Biochemist: A leucine flanked on its helix by arginines stands out at this site on our target, bacterial zeta toxin.

The target sequence is: MTEPLSPMADPPLLLILGGPNGAGKSTAASALLPDDLPFVNADEIAKTLPGYPSRGADLEAGRLVLIRLDELERMRASFAIETTLAGRSLAPRVERLRGQGYLVRLIFIWVPSPELSVQRVAVRVRSGGHAIPEATIRRRFQAGLRNLFGLYQPIVDRWEVFENATAAGLDIIAGGHAGGRTVVYRPELWRQVVEGGR

The starting minibinder, 86 residues long, is: GLDFSTVTLDKLMEYMRKQGDYEAVELIRKVKENKDDADKVIDLLVELFRAFPGKYDDPVEHALSNIFGYDKGDDIFEEAKEKLAQ

Predicted complex (target, then binder):
Amino acid sequence: MTEPLSPMADPPLLLILGGPNGAGKSTAASALLPDDLPFVNADEIAKTLPGYPSRGADLEAGRLVLIRLDELERMRASFAIETTLAGRSLAPRVERLRGQGYLVRLIFIWVPSPELSVQRVAVRVRSGGHAIPEATIRRRFQAGLRNLFGLYQPIVDRWEVFENATAAGLDIIAGGHAGGRTVVYRPELWRQVVEGGR
Amino acid sequence: GLDFSTVTLDKLMEYMRKQGDYEAVELIRKVKENKDDADKVIDLLVELFRAFPGKYDDPVEHALSNIFGYDKGDDIFEEAKEKLAQ
Repeated sequence: MTEPLSPMADPPLLLILGGPNGAGKSTAASALLPDDLPFVNADEIAKTLPGYPSRGADLEAGRLVLIRLDELERMRASFAIETTLAGRSLAPRVERLRGQGYLVRLIFIWVPSPELSVQRVAVRVRSGGHAIPEATIRRRFQAGLRNLFGLYQPIVDRWEVFENATAAGLDIIAGGHAGGRTVVYRPELWRQVVEGGR
Repeated sequence: GLDFSTVTLDKLMEYMRKQGDYEAVELIRKVKENKDDADKVIDLLVELFRAFPGKYDDPVEHALSNIFGYDKGDDIFEEAKEKLAQ
């Protein structure tokens, strides 16, 4: 019998669930992720901290996310993380984990405009949800979409872009894998995604 | 060079010290001492970026993310850049 940590054993999975604020990433996670896959979400951690909502709780949640990621990686566990992809600094960690044998999958939940992202967050806030400054939402929207194409898509094993068009489901727009061609399911939407990532 | 996947404030200070940029070292020491005060961290980063334009942006961005997480660390970095531009 071969040893369980060889390249021929099932590799651990890193799943990156990306997309702008208001994209419905938590709903998508419920629909797409196995129930037993650890899902690391800074906003959910922040809700459990003293003084939430506060900038202090948000910063502490960010630190706790990093500790949790280190724990999961030490165990070579499969897990998922939620992010806007607006920052560049996750990319070196993704590259390192992939080099250590993780299979990396990126799922991006697309929103057709920053105005819609702002509107959906505003609705959530009126229902008691987490507030995010409009300027932050707009910056993350643009940066995340640019980074999807310019930074993250080239360094993952498999990627898919979805629209969360209705509460009834997710609609796949396009997908691909490392070194492969893009498979386009919704050409008109894909054109908008690509144009927005320029 | 620095390994951006693991860069810490301590490693950044060591790198800055090797460059002879002792003012940068002191500013990052103050960031380390004030990690729980986002407004103070932002003001210190503005001071750093003003004194060393363009020199430490990338390693600082990654160090912040390795402390505060990828979304929140990016927020602090971008707020400092926005404040610098005003």

How are its variants judged?

Structural biologist: Each round makes substitutions in the best binder so far, the template, and is compared with it. Structures and binding effects alike are computed, with no experimental test behind them.

Biochemist: What does F68R do?

Structural biologist: It is predicted to weaken binding greatly. The binder's F68 rests against that leucine, target L59, and with arginine the binder cannot be placed reliably. A charged group probably suits this hydrophobic contact poorly.

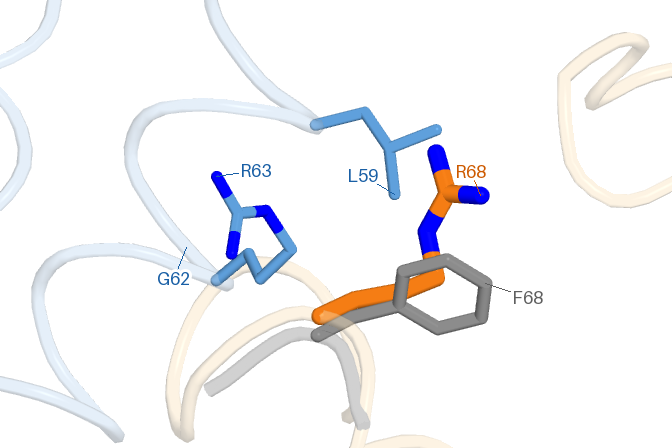
F68R near target L59, G62 and R63, with the old side chain gray, the new one orange and target residues blue. The close-ups each come from a single predicted structure, whose polar contacts are dashed; some don't hold up in repeat predictions, and the text doesn't count them.

Biochemist: And D71L?

Structural biologist: A large predicted loss. The aspartate hydrogen-bonds to target T83, whereas leucine can only lean against it, so the position appears to need a polar group.

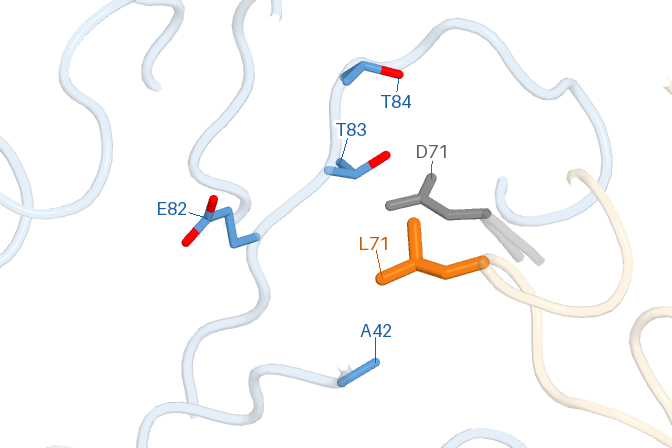
D71L beside target E82, T83 and T84.

Biochemist: How does S65Y fare?

Structural biologist: It is expected to hurt. Serine hydrogen-bonds to target S89, while tyrosine spreads over target L66, S89, L90 and R93. The binder's Y70 already occupies that patch and loses its contacts with L66 and S89, suggesting that the rings compete.

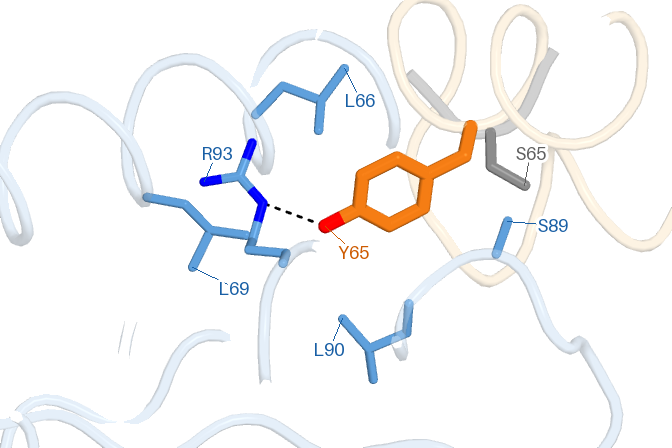
S65Y among target L66, S89, L90 and R93.

Biochemist: What about D58I/E79H?

Structural biologist: Predicted binding is about the same, so the template stays. The binder's D58 and E79 give up salt bridges to target R88 and R55, respectively, and neither replacement finds a steady partner. Those bridges may be dispensable, or new contacts elsewhere may compensate.

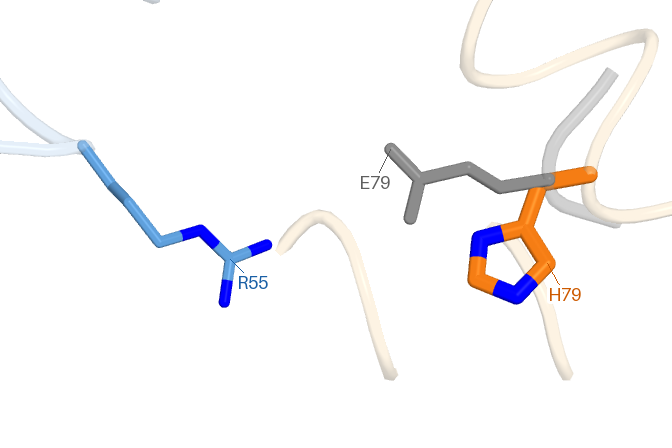
E79H with target R55.

Biochemist: What comes of E78Q?

Structural biologist: It is expected to help, and this variant becomes the template. Both side chains lie against target R139. The binder's D71 gains contact with target T84 and its E61 loses a backbone hydrogen bond to target S89, but these changes don't clearly explain the result.

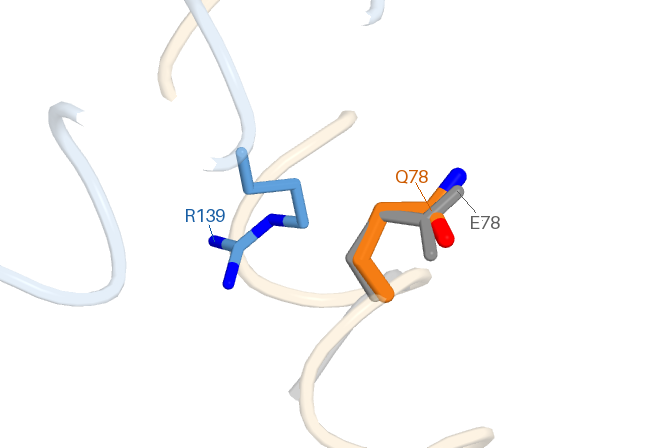
E78Q next to target R139.

Biochemist: And A38Y/E61Q/D71N?

Structural biologist: That is expected to be a weaker binder. Tyrosine keeps alanine's contact with target R55, but glutamine forfeits the salt bridge to target R88. Asparagine reduces aspartate's network with target T83 and T84 to hydrogen bonding with T84. Losing either acid could be responsible.

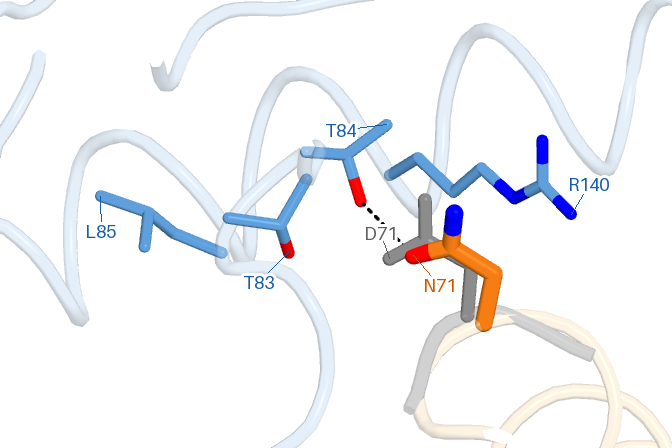
D71N near target T83, T84, L85 and R140.

Biochemist: What happens with K35R/A38G/F68K?

Structural biologist: It is predicted to destabilize the complex severely, and the binder shifts. Position 35 only grazes target L59 either way, and glycine loosens the contact with target R55. K68 still reaches target L59, but probably replaces the ring poorly, although this round doesn't isolate it.

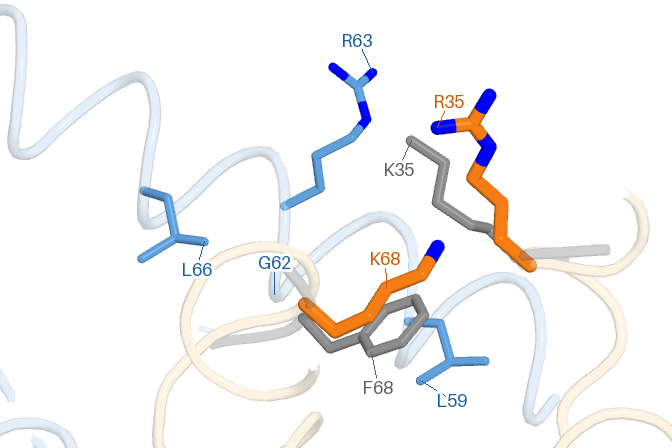
F68K and K35R around target L59, R63 and L66.

Biochemist: How about D71N/K72R?

Structural biologist: A predicted loss. Where lysine lay against the target's D58, arginine forms salt bridges with it and with target D43. Asparagine, however, nearly lets go of target T83 and T84, which may outweigh the new bridges.

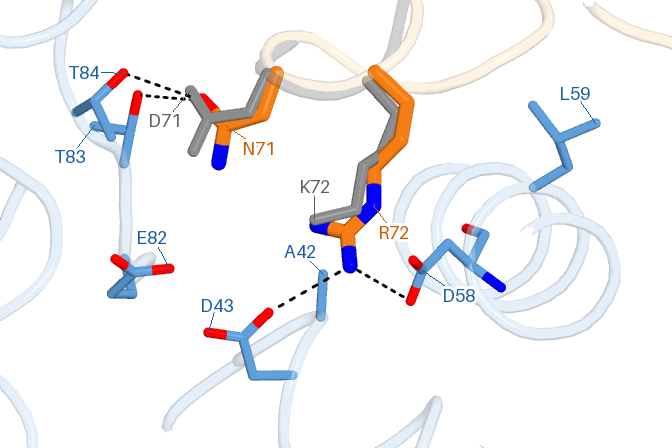
K72R and D71N with target D43, D58, T83 and T84.

Biochemist: What does A38R/Y70T/D71N give?

Structural biologist: It is expected to hurt badly, and the modeled complex is too uncertain to show new contacts. Threonine probably cannot fill tyrosine's place against target L66 and L90, while R38 could be repelled by target R55 and N71 could loosen the hold on target T83.

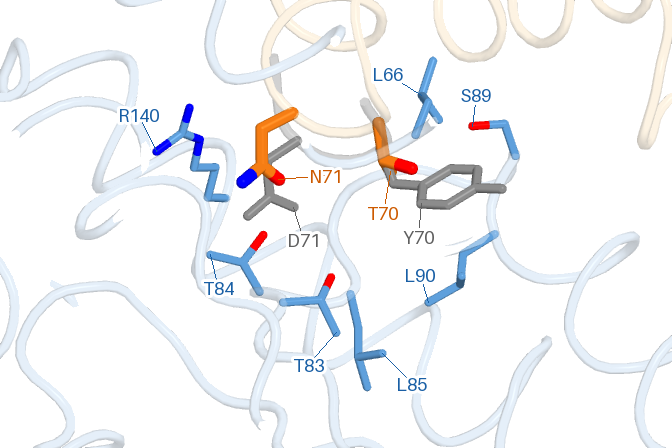
Y70T and D71N near target L66, T83, T84 and L90.

Biochemist: And F68M/Y70F/D74L?

Structural biologist: Together they are predicted to weaken binding. Methionine merely brushes target L59, where the ring sat. F70 stays on the target's leucines but lacks the hydroxyl that bonded to target R93. L74 keeps contact with target G87 and adds A86, while the binder's D71 loses hydrogen bonds to target T84. Any of these might contribute.

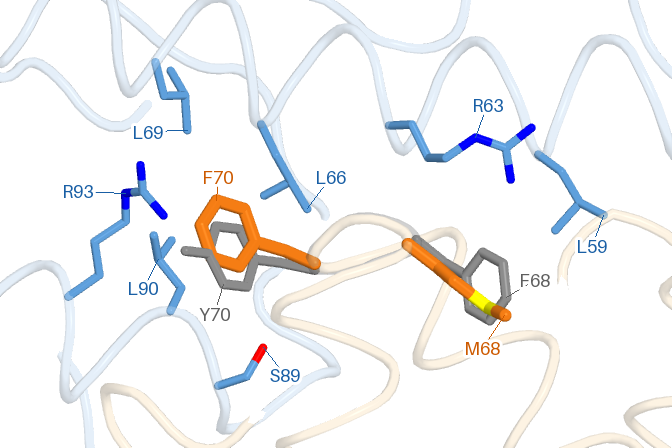
Y70F and F68M among target L59, L66, L90 and R93.

Biochemist: What is the effect of H62A?

Structural biologist: It is predicted to destabilize the complex. Histidine covers target S89 and P92, whereas alanine hardly reaches S89. The neighboring E61 also loses its salt bridge to target R88, so the ring may steady this stretch of binder helix.

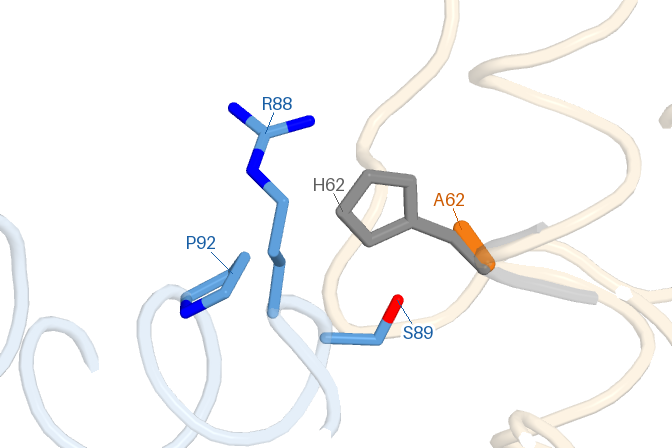
H62A beside target R88, S89 and P92.

Biochemist: How does E61H/S65K/Y70V do?

Structural biologist: It is expected to be a far weaker binder, with no dependable placement. It removes the acid paired with target R88, the serine bonded to target S89 and the ring on target L66 and L90. Adding lysine near the target's arginines may compound that.

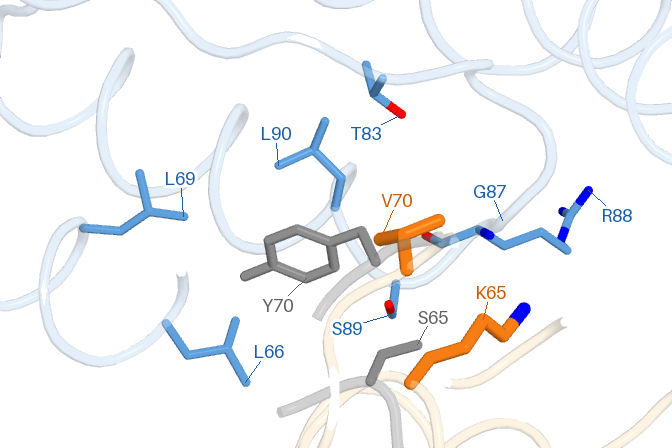
Y70V and S65K near target L66, R88, S89 and L90.

Biochemist: What about D36N/I67F?

Structural biologist: A large predicted gain, and both enter the template. D36 has no steady partner going into this round, and I67 only skims target R63 and L66. Now asparagine hydrogen-bonds to R63 and phenylalanine lies against it. Aromatic rings pair well with arginine's flat, charged end, but neither substitution can be credited alone.

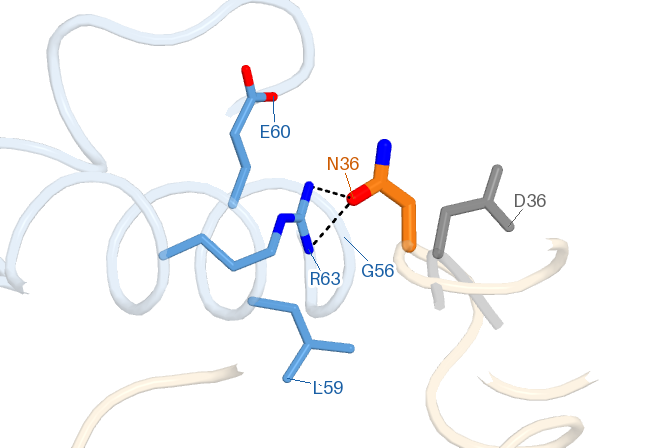
D36N with target L59, E60 and R63.

Biochemist: And S65G?

Structural biologist: Little change is predicted, and the template keeps serine. That serine no longer hydrogen-bonds to target S89 and, like glycine, makes only glancing contact, so there seems little to lose.

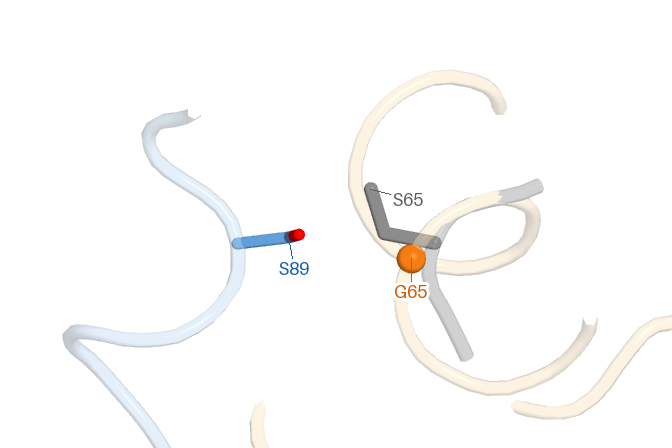
S65G next to target S89.

Biochemist: What comes of F4Y/S65G/K72A?

Structural biologist: The combination is predicted to strengthen binding and becomes the template. Y4 settles on target P92, where F4 had no steady contact. Alanine gives up lysine's salt bridge to target D43 but removes a positive charge near target R140, possibly easing repulsion. S65G alone also brings position 4 onto P92 without a predicted gain, so that contact is an incomplete explanation.

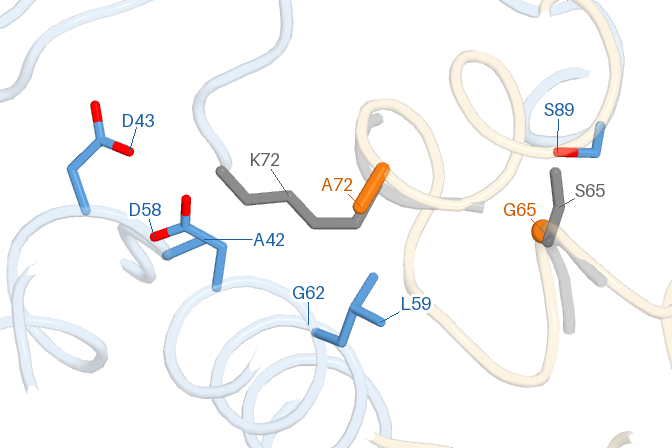
K72A and S65G with target D43, D58, L59 and S89.

Biochemist: How does G65N/E79Y fare?

Structural biologist: It is expected to hurt. Asparagine meets target S89 more fully than glycine, and tyrosine trades the salt bridge to target R55 for simple contact and a hydrogen bond to target T136. Meanwhile the binder's Y4 and S5 release target P92 and R96, respectively, which may be the greater cost.

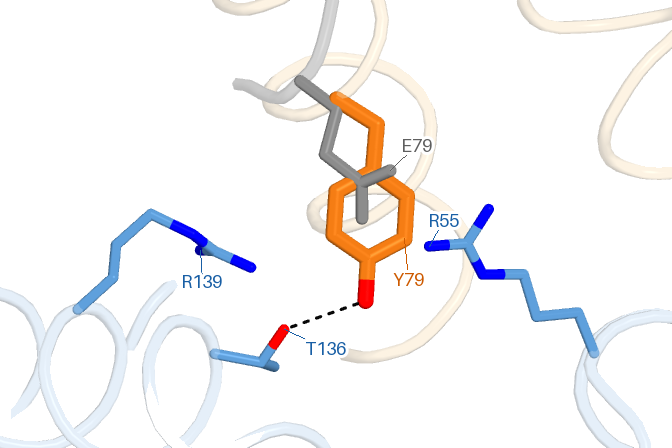
E79Y among target R55, T136 and R139.

Biochemist: What does H62Y do?

Structural biologist: Binding is predicted to stay about level, so the template is unchanged. Tyrosine covers target S89 and P92 as histidine does, and also reaches R88. Either ring seems to serve.

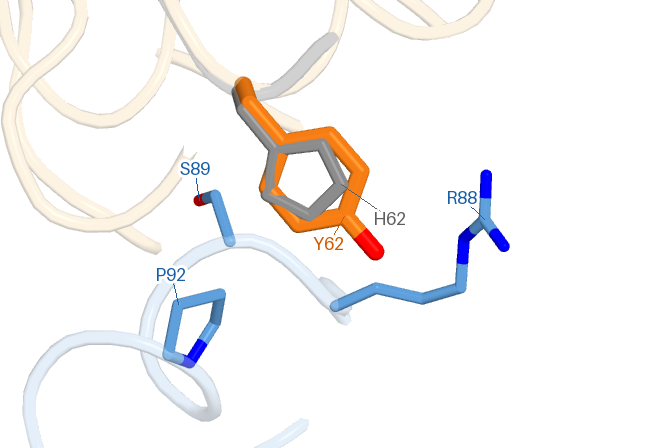
H62Y beside target R88, S89 and P92.

Biochemist: Which design is best overall?

Structural biologist: The template carrying F4Y/D36N/S65G/I67F/K72A/E78Q. Its interface is confidently modeled, and it is expected to be a much stronger binder than the start.

Its sequence is: GLDYSTVTLDKLMEYMRKQGDYEAVELIRKVKENKNDADKVIDLLVELFRAFPGKYDDPVEHALGNFFGYDAGDDIFQEAKEKLAQ

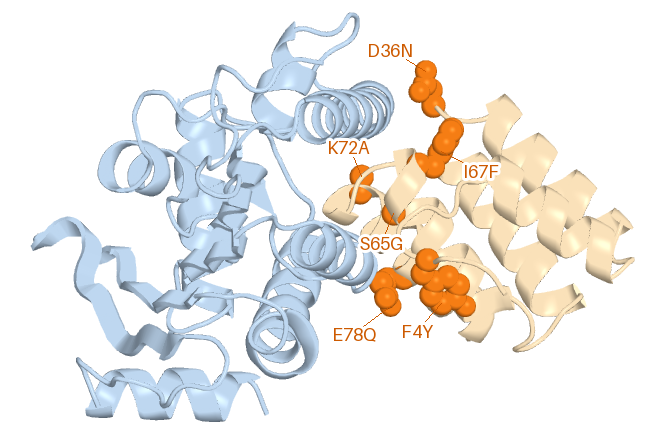
The final complex, with the target pale blue, the binder pale orange and side chains that differ from the start as orange spheres.

Biochemist: So what does this target want from a binder?

Structural biologist: The predictions favor aromatic anchors around a polar contact: binder F68 on target L59, Y70 on target L66, L90 and R93, a ring at 62 over target S89 and P92, and D71 hydrogen-bonded to target T83 and T84. The case for Y70 rests on combined substitutions, as does that for N36 and F67 at target R63, and for Y4 with A72.

They also favor keeping binder E61 and D75 facing the target's arginines, though D75 is never varied and neutral glutamine is preferred at 78. They argue against a positive charge at 68, leucine or probably asparagine at 71, small side chains at 62 or 70, and bulk at 65 that crowds Y70.